# Side-chain edits to a nanobody against a helix-turn-helix regulator

The target was a helix-turn-helix transcriptional regulator from Pseudomonadota.

Target sequence: MTKIPLPGSPVRGSKSGAPVMALLDLLGRRWAMGVLWTLCEGGPATFRVLQERCESISPAVLNSRLKELREAKLVERTAEGYAATKLGHELFGHLEPLGAWAKVWGKALDSNI

Starting nanobody, numbered sequentially along the chain: QVQLQESGGGLVQAGDSLRLSCAASGRIDSDYYAGWFRQAPGKEREFVAASSSFSYSRDSVKGRFTISRNNAKNTVYLQMNSLKPEDTAVYYCVAQIKERDSSGNRIITRIYWGQGTQVTVSS

Every structure, gain and loss described here was a computational estimate, not a measurement.

## Y32K+D59Y

The first candidate changed binder Tyr32 in CDR1, which only grazed target Lys86, and Asp59 in CDR2, which lay against target Ala100 and hydrogen-bonded through its backbone to Glu96. Against the target, the Y32K+D59Y form was predicted to perform far worse than the parent, the best design so far. No reliable bound structure emerged, so neither edit could be singled out.

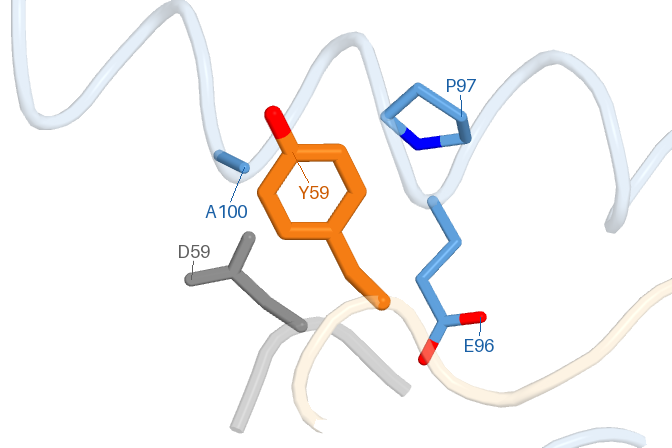
D59Y beside target Glu96, Pro97 and Ala100, with the old side chain gray, the new one orange and target residues blue. Only one of the repeated predictions is pictured each time, with dashes for its possible hydrogen bonds; the text follows the consensus of the predictions, so the two can differ.

## D31L+S53N

Binder Asp31 in CDR1 rested on target Lys86, while Ser53 in CDR2 hydrogen-bonded to target Glu90 through its backbone and hydroxyl. The predicted effect of D31L+S53N on target engagement was a large reduction. Leu31 made no lasting contact, Asn53 hydrogen-bonded to target Lys86 and Glu90 without the backbone bond, and binder Arg58 lost its salt bridge to target Glu41. The new contacts apparently did not repay these losses, though either edit could have been responsible.

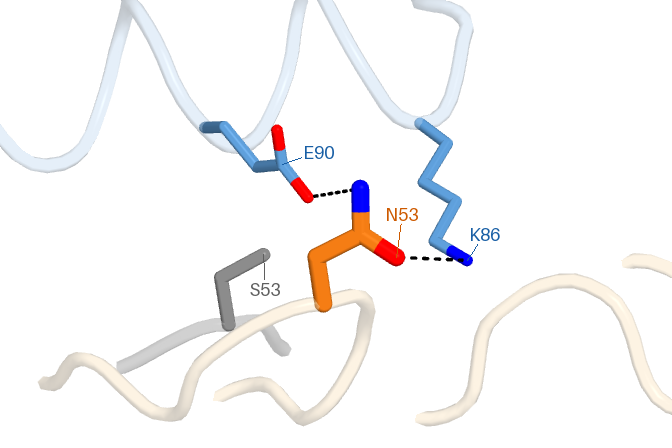
S53N with target Lys86 and Glu90.

## S57D

Binder Ser57 in CDR2 had only marginal contact with target Glu96. The computed binding change for S57D was a decrease. Asp57 stayed equally peripheral, while binder Ser52 lost its packing against target Glu90 and binder Gln96 its hydrogen bond to target Glu76. Extra negative charge may have suited this acidic helix poorly, but the local contacts gave no clear explanation.

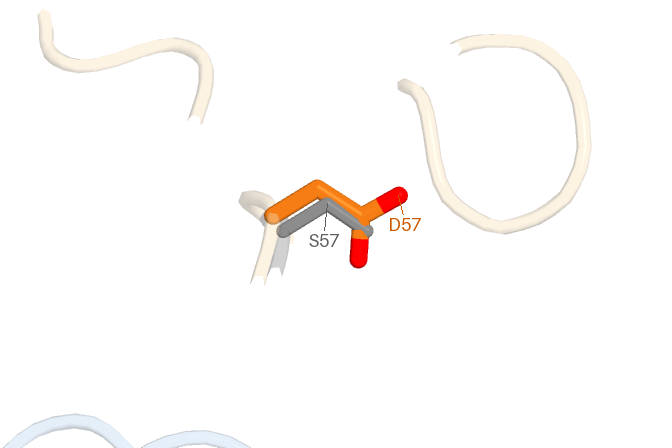
S57D, with no target residue near enough to be drawn.

## K98E+R106K

In the binder's CDR3, Lys98 formed a salt bridge with target Glu76, and Arg106 had no consistent partner. Predicted affinity following K98E+R106K turned out higher, and this candidate became the parent. Lys106 took over the salt bridge, while Glu98 made no stable contact. Position 106 may have offered a better approach to the target's carboxylate, although the edits were never tested separately.

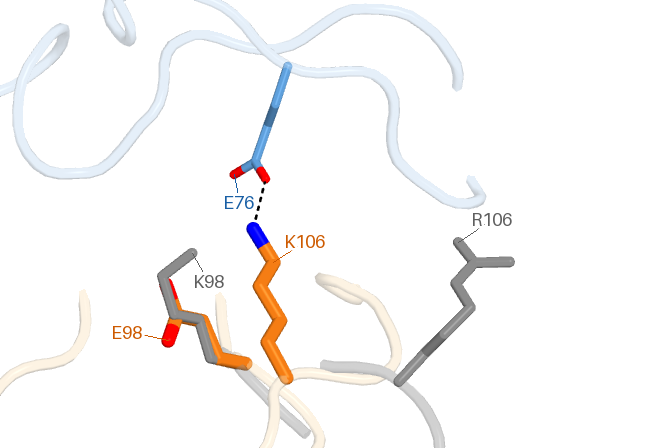
K98E+R106K with target Glu76.

## Y33L+K106P

Binder Tyr33 in CDR1 lay against target His89, and Lys106 held the new bridge to target Glu76. The Y33L+K106P form was predicted to perform far worse than the parent. It could not be placed on the target with confidence. Leucine removed an aromatic ring, and proline removed a positive charge while restricting the loop's backbone, so either could plausibly have done the damage.

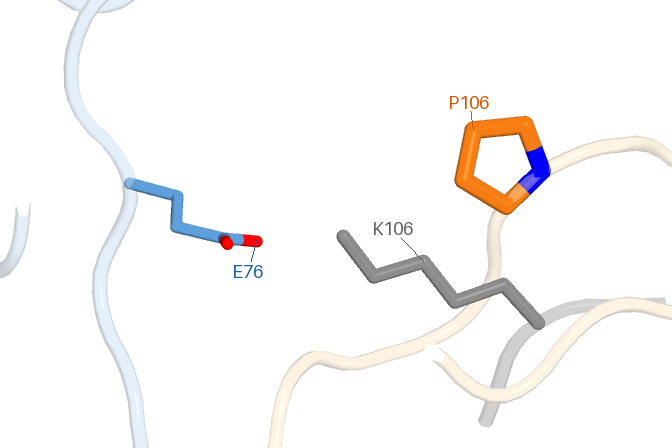
K106P with target Glu76, the variant overlaid on the parent's pose.

## F54S

Binder Phe54 in CDR2 covered Glu90, Gly93 and His94 on a target helix. F54S reduced modelled target engagement relative to the parent. Ser54 found no steady partner, and the binder also lost the Ser52 hydrogen bond to target Glu90 and the Arg58 bridge to target Glu41. Glycine leaves an open patch on a helix, which serine was probably too small to cover.

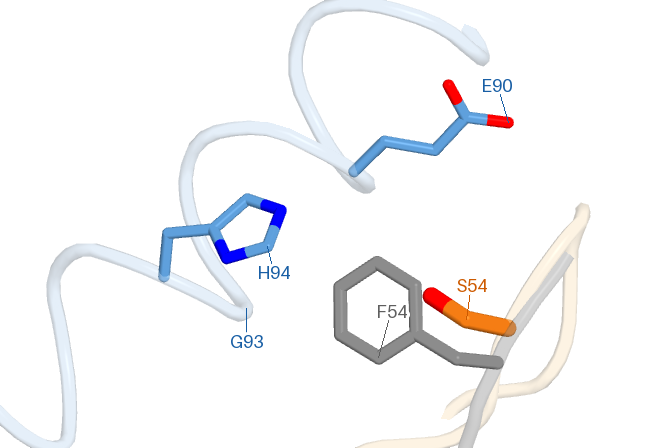
F54S with target Glu90, Gly93 and His94.

## Y56L

Binder Tyr56 in CDR2 hydrogen-bonded to the backbone of target His89 and leaned on Phe92 and Gly93. For Y56L, the computed change in binding was a decrease. Leu56 touched His89 but kept none of the tyrosine's interactions, and binder Phe54 slipped off target Gly93. Hydrophobic bulk alone seemed a poor substitute for a flat ring tipped with a hydroxyl.

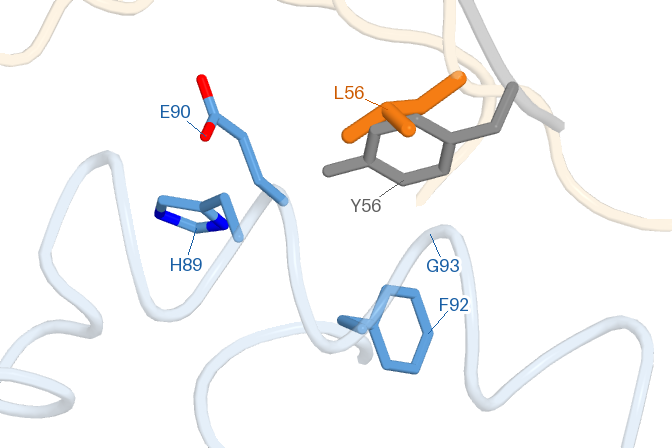
Y56L with target His89, Glu90, Phe92 and Gly93.

## Y33N+S57L

This candidate replaced binder Tyr33, the ring on target His89, and Ser57, at the edge of target Glu96. Expected affinity following Y33N+S57L came out far lower. Asn33 contacted target Lys86 instead, Leu57 remained peripheral, and binder Gln96 lost its hydrogen bond to His89. A weaker hold around that histidine was a likely cause, though S57L may have contributed.

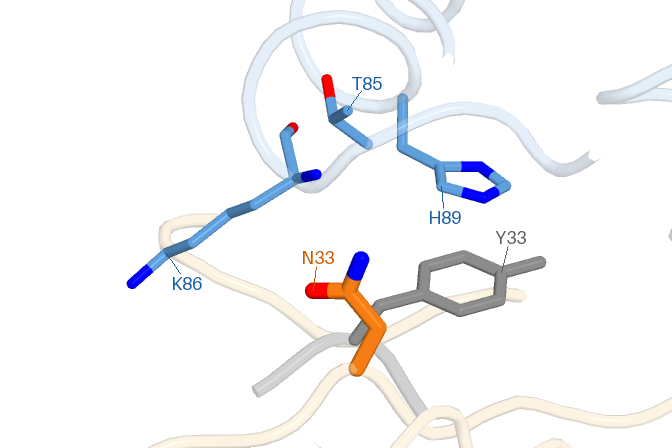
Y33N with target Thr85, Lys86 and His89.

## Y56D

Aspartate replaced binder Tyr56, which engaged the target's His89 backbone, Phe92 and Gly93. Against the target, the Y56D form was predicted to fare far worse than the parent. No trustworthy pose was obtained. Like leucine, aspartate lacked the ring, and the added cost of putting a charge beside target Phe92 might explain the larger drop.

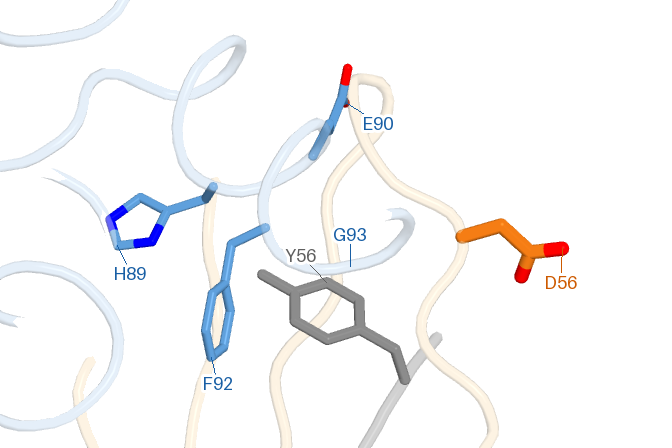
Y56D with target His89, Glu90, Phe92 and Gly93, the variant overlaid on the parent's pose.

## F54L+S57A

Binder Phe54 spanned target Glu90, Gly93 and His94, whereas Ser57 merely brushed target Glu96. The modelled effect of F54L+S57A was reduced engagement. Leu54 reached only His94, Ala57 stayed marginal, and binder Ser52 lost its hydrogen bond to Glu90. Poorer coverage of the helix would agree with F54S, although the alanine's share was unknown.

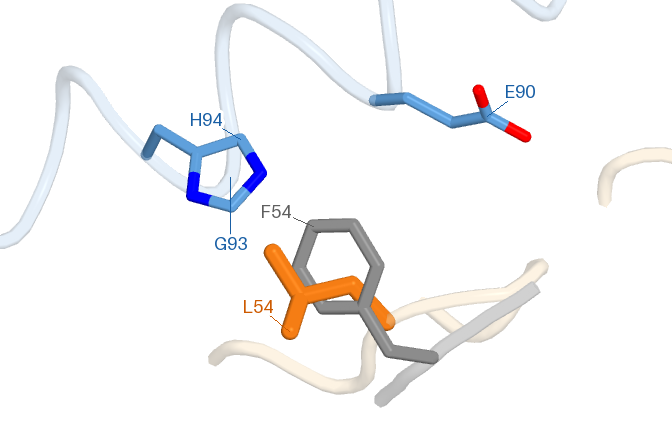
F54L with target Glu90, Gly93 and His94.

## D59S

Binder Asp59 touched target Ala100 and made a backbone hydrogen bond to target Glu96, which brought their negative charges together. The computed binding change for D59S was an increase, and the edit joined K98E+R106K in the parent. Ser59 kept the backbone bond and added a side-chain hydrogen bond to Glu96. Trading repulsion for a hydroxyl donor probably outweighed the lost Ala100 contact and the separation of binder Tyr56 from target Phe92.

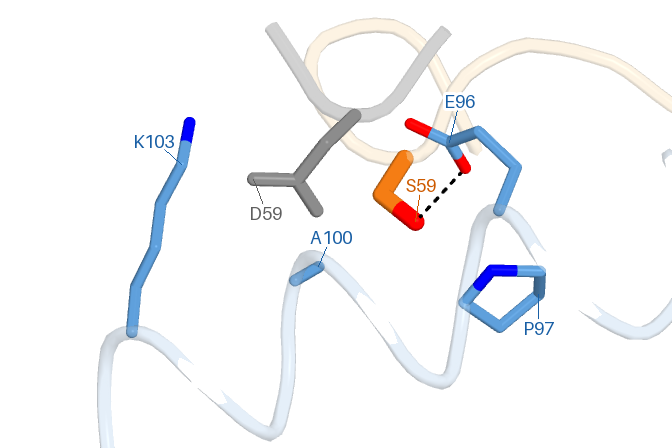
D59S with target Glu96, Pro97, Ala100 and Lys103.

## S53V

Binder Ser53 held target Glu90 through backbone and side chain. Predicted affinity after S53V turned out lower. Val53 sat against Glu90 without hydrogen-bonding to it. Valine has no hydroxyl, and its branched side chain may also have kept the carboxylate away from the binder's backbone.

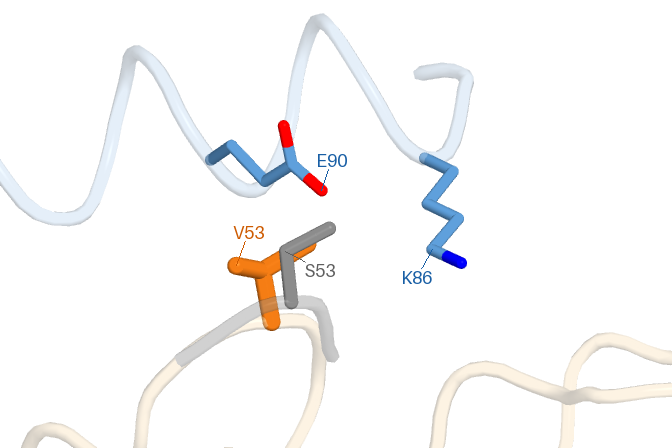
S53V with target Lys86 and Glu90.

## F54K+T109N

In this parent, binder Phe54 contacted target Glu90 and His94. Binder Thr109 in CDR3 lay against target Glu76 and Thr78, hydrogen-bonding to Glu76 and, backbone to backbone, to Ala79. The F54K+T109N form performed far worse than the parent in the predictions. Asn109 preserved the threonine's contacts, but Lys54 had no lasting ones, and binder Ser53 lost its backbone bond to Glu90. This pointed toward the missing ring without isolating it.

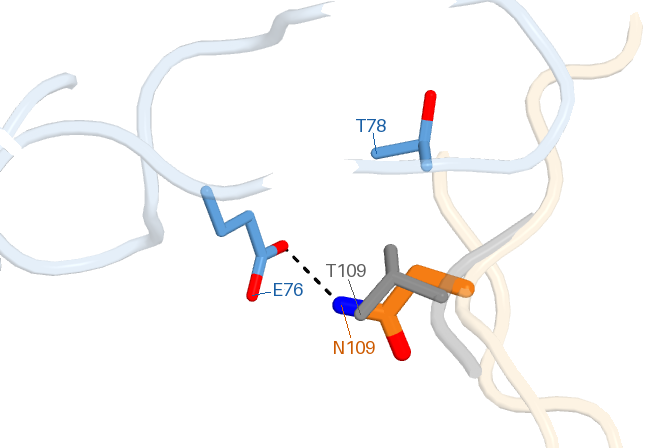
T109N with target Glu76 and Thr78.

## S53D+I111T

Binder Ser53, hydrogen-bonded to target Glu90, changed along with CDR3 Ile111, which nestled against target Pro44, Thr78 and Glu80. S53D+I111T reduced predicted engagement relative to the parent. Asp53 kept the backbone bond and formed a salt bridge with target Lys86, but put its charge beside Glu90. Thr111 kept Pro44 and hydrogen-bonded to Glu80 while leaving Thr78. Repulsion, lost nonpolar contact or both may have outweighed the new polar bonds.

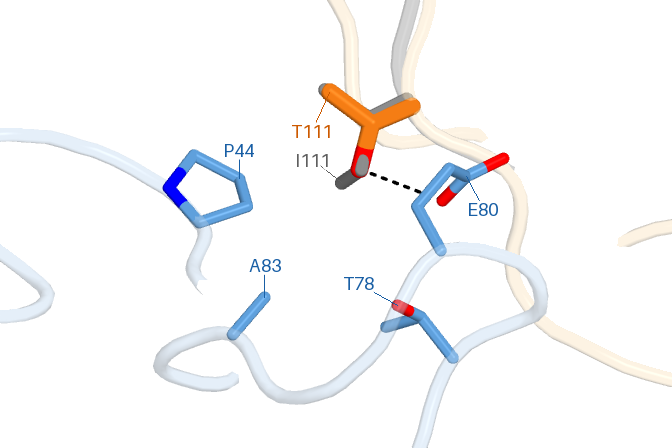
I111T with target Pro44, Thr78, Glu80 and Ala83.

## Y33W

Tryptophan replaced binder Tyr33, which rested on target His89. The computed change in binding for Y33W was an increase, making this candidate the parent. Trp33 stayed on His89, where its broader ring may have fitted more fully.

Shifts elsewhere could also have mattered. Binder Glu98 gained a hydrogen bond to the target's Lys86 backbone, and framework Trp113 gained one to target Glu80. Against that, Glu98 came near the like charge of target Glu76, binder Gln96 lost its bond to Glu76, and binder Ile108 left target Thr78 and Ala79.

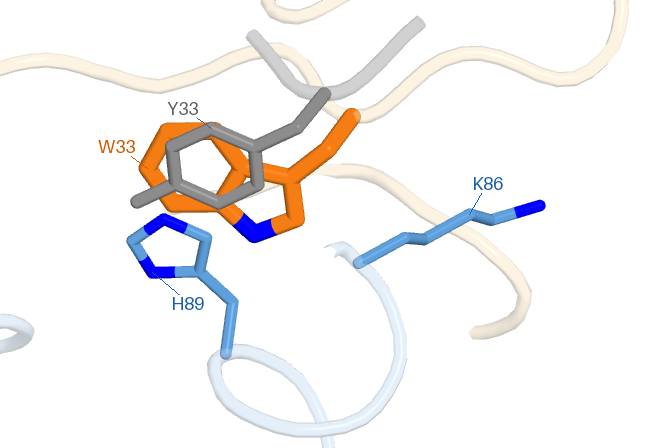
Y33W with target Lys86 and His89.

## S53K

Binder Ser53 still offered its backbone and hydroxyl to target Glu90. Modelled affinity following S53K came out lower. Lys53 retained only the backbone bond and formed no salt bridge. A short, well-placed donor seemed to matter more than opposite charge, perhaps because lysine was too long or too near target Lys86.

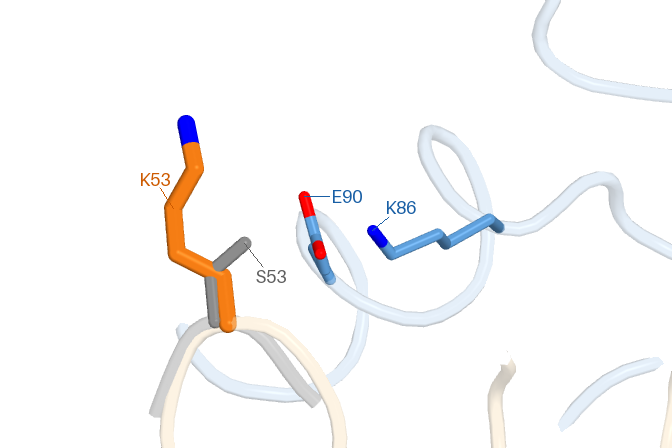
S53K with target Lys86 and Glu90.

## W33S

Serine replaced binder Trp33, the ring against target His89. The W33S form was predicted to perform far worse than the parent. Ser33 left His89 and only skimmed target Lys86, while binder Ser52 lost its hold on target Glu90 and binder Glu98 its bond to the Lys86 backbone. This single edit suggested that the ring both covered His89 and supported neighbouring contacts.

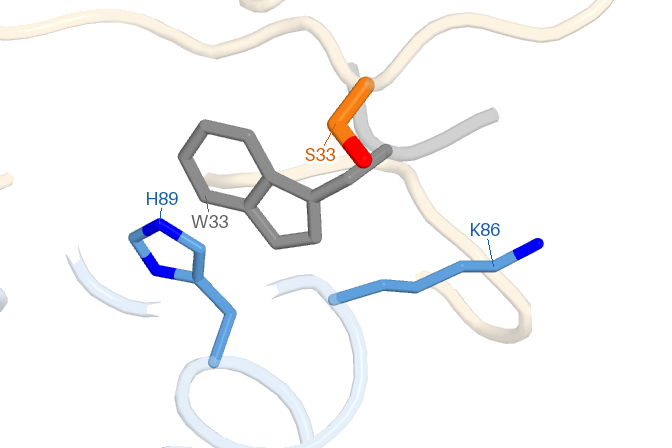
W33S with target Lys86 and His89.

## K98E+R106K+D59S+Y33W

The best design carried these four edits. It was predicted to bind far better than the starting nanobody, and its interface was modelled with confidence.

Final sequence: QVQLQESGGGLVQAGDSLRLSCAASGRIDSDYWAGWFRQAPGKEREFVAASSSFSYSRSSVKGRFTISRNNAKNTVYLQMNSLKPEDTAVYYCVAQIEERDSSGNKIITRIYWGQGTQVTVSS

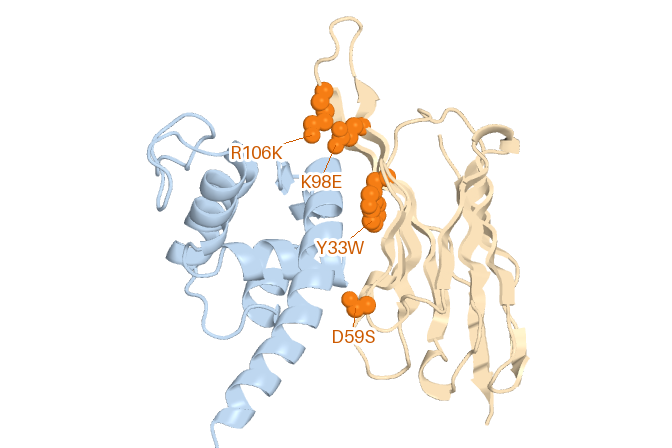
The final complex, with the target pale blue, the binder pale orange and the side chains changed by K98E+R106K+D59S+Y33W as orange spheres.

The predictions favored aromatic binder side chains along the target helix from His89 to His94: tryptophan at 33, phenylalanine at 54 and tyrosine at 56. Beside that helix's acidic residues they favored small hydroxyl donors, with binder Ser53 facing Glu90 and Ser59 facing Glu96. Target Glu76 was best served by binder Lys106, introduced together with Glu98. The binder's Phe37, Arg45, Phe47 and Arg58 held the target's Glu41 to Gly43 stretch, and its Ser52 and Gln96 added hydrogen bonds elsewhere, but none of these was edited, so their preferences remained unknown.

The predictions argued against removing the binder's rings at 33, 54 or 56, replacing Ser53 with anything larger, even a positive residue, and placing aspartate at 56, 57 or 59 along the target's acidic helix.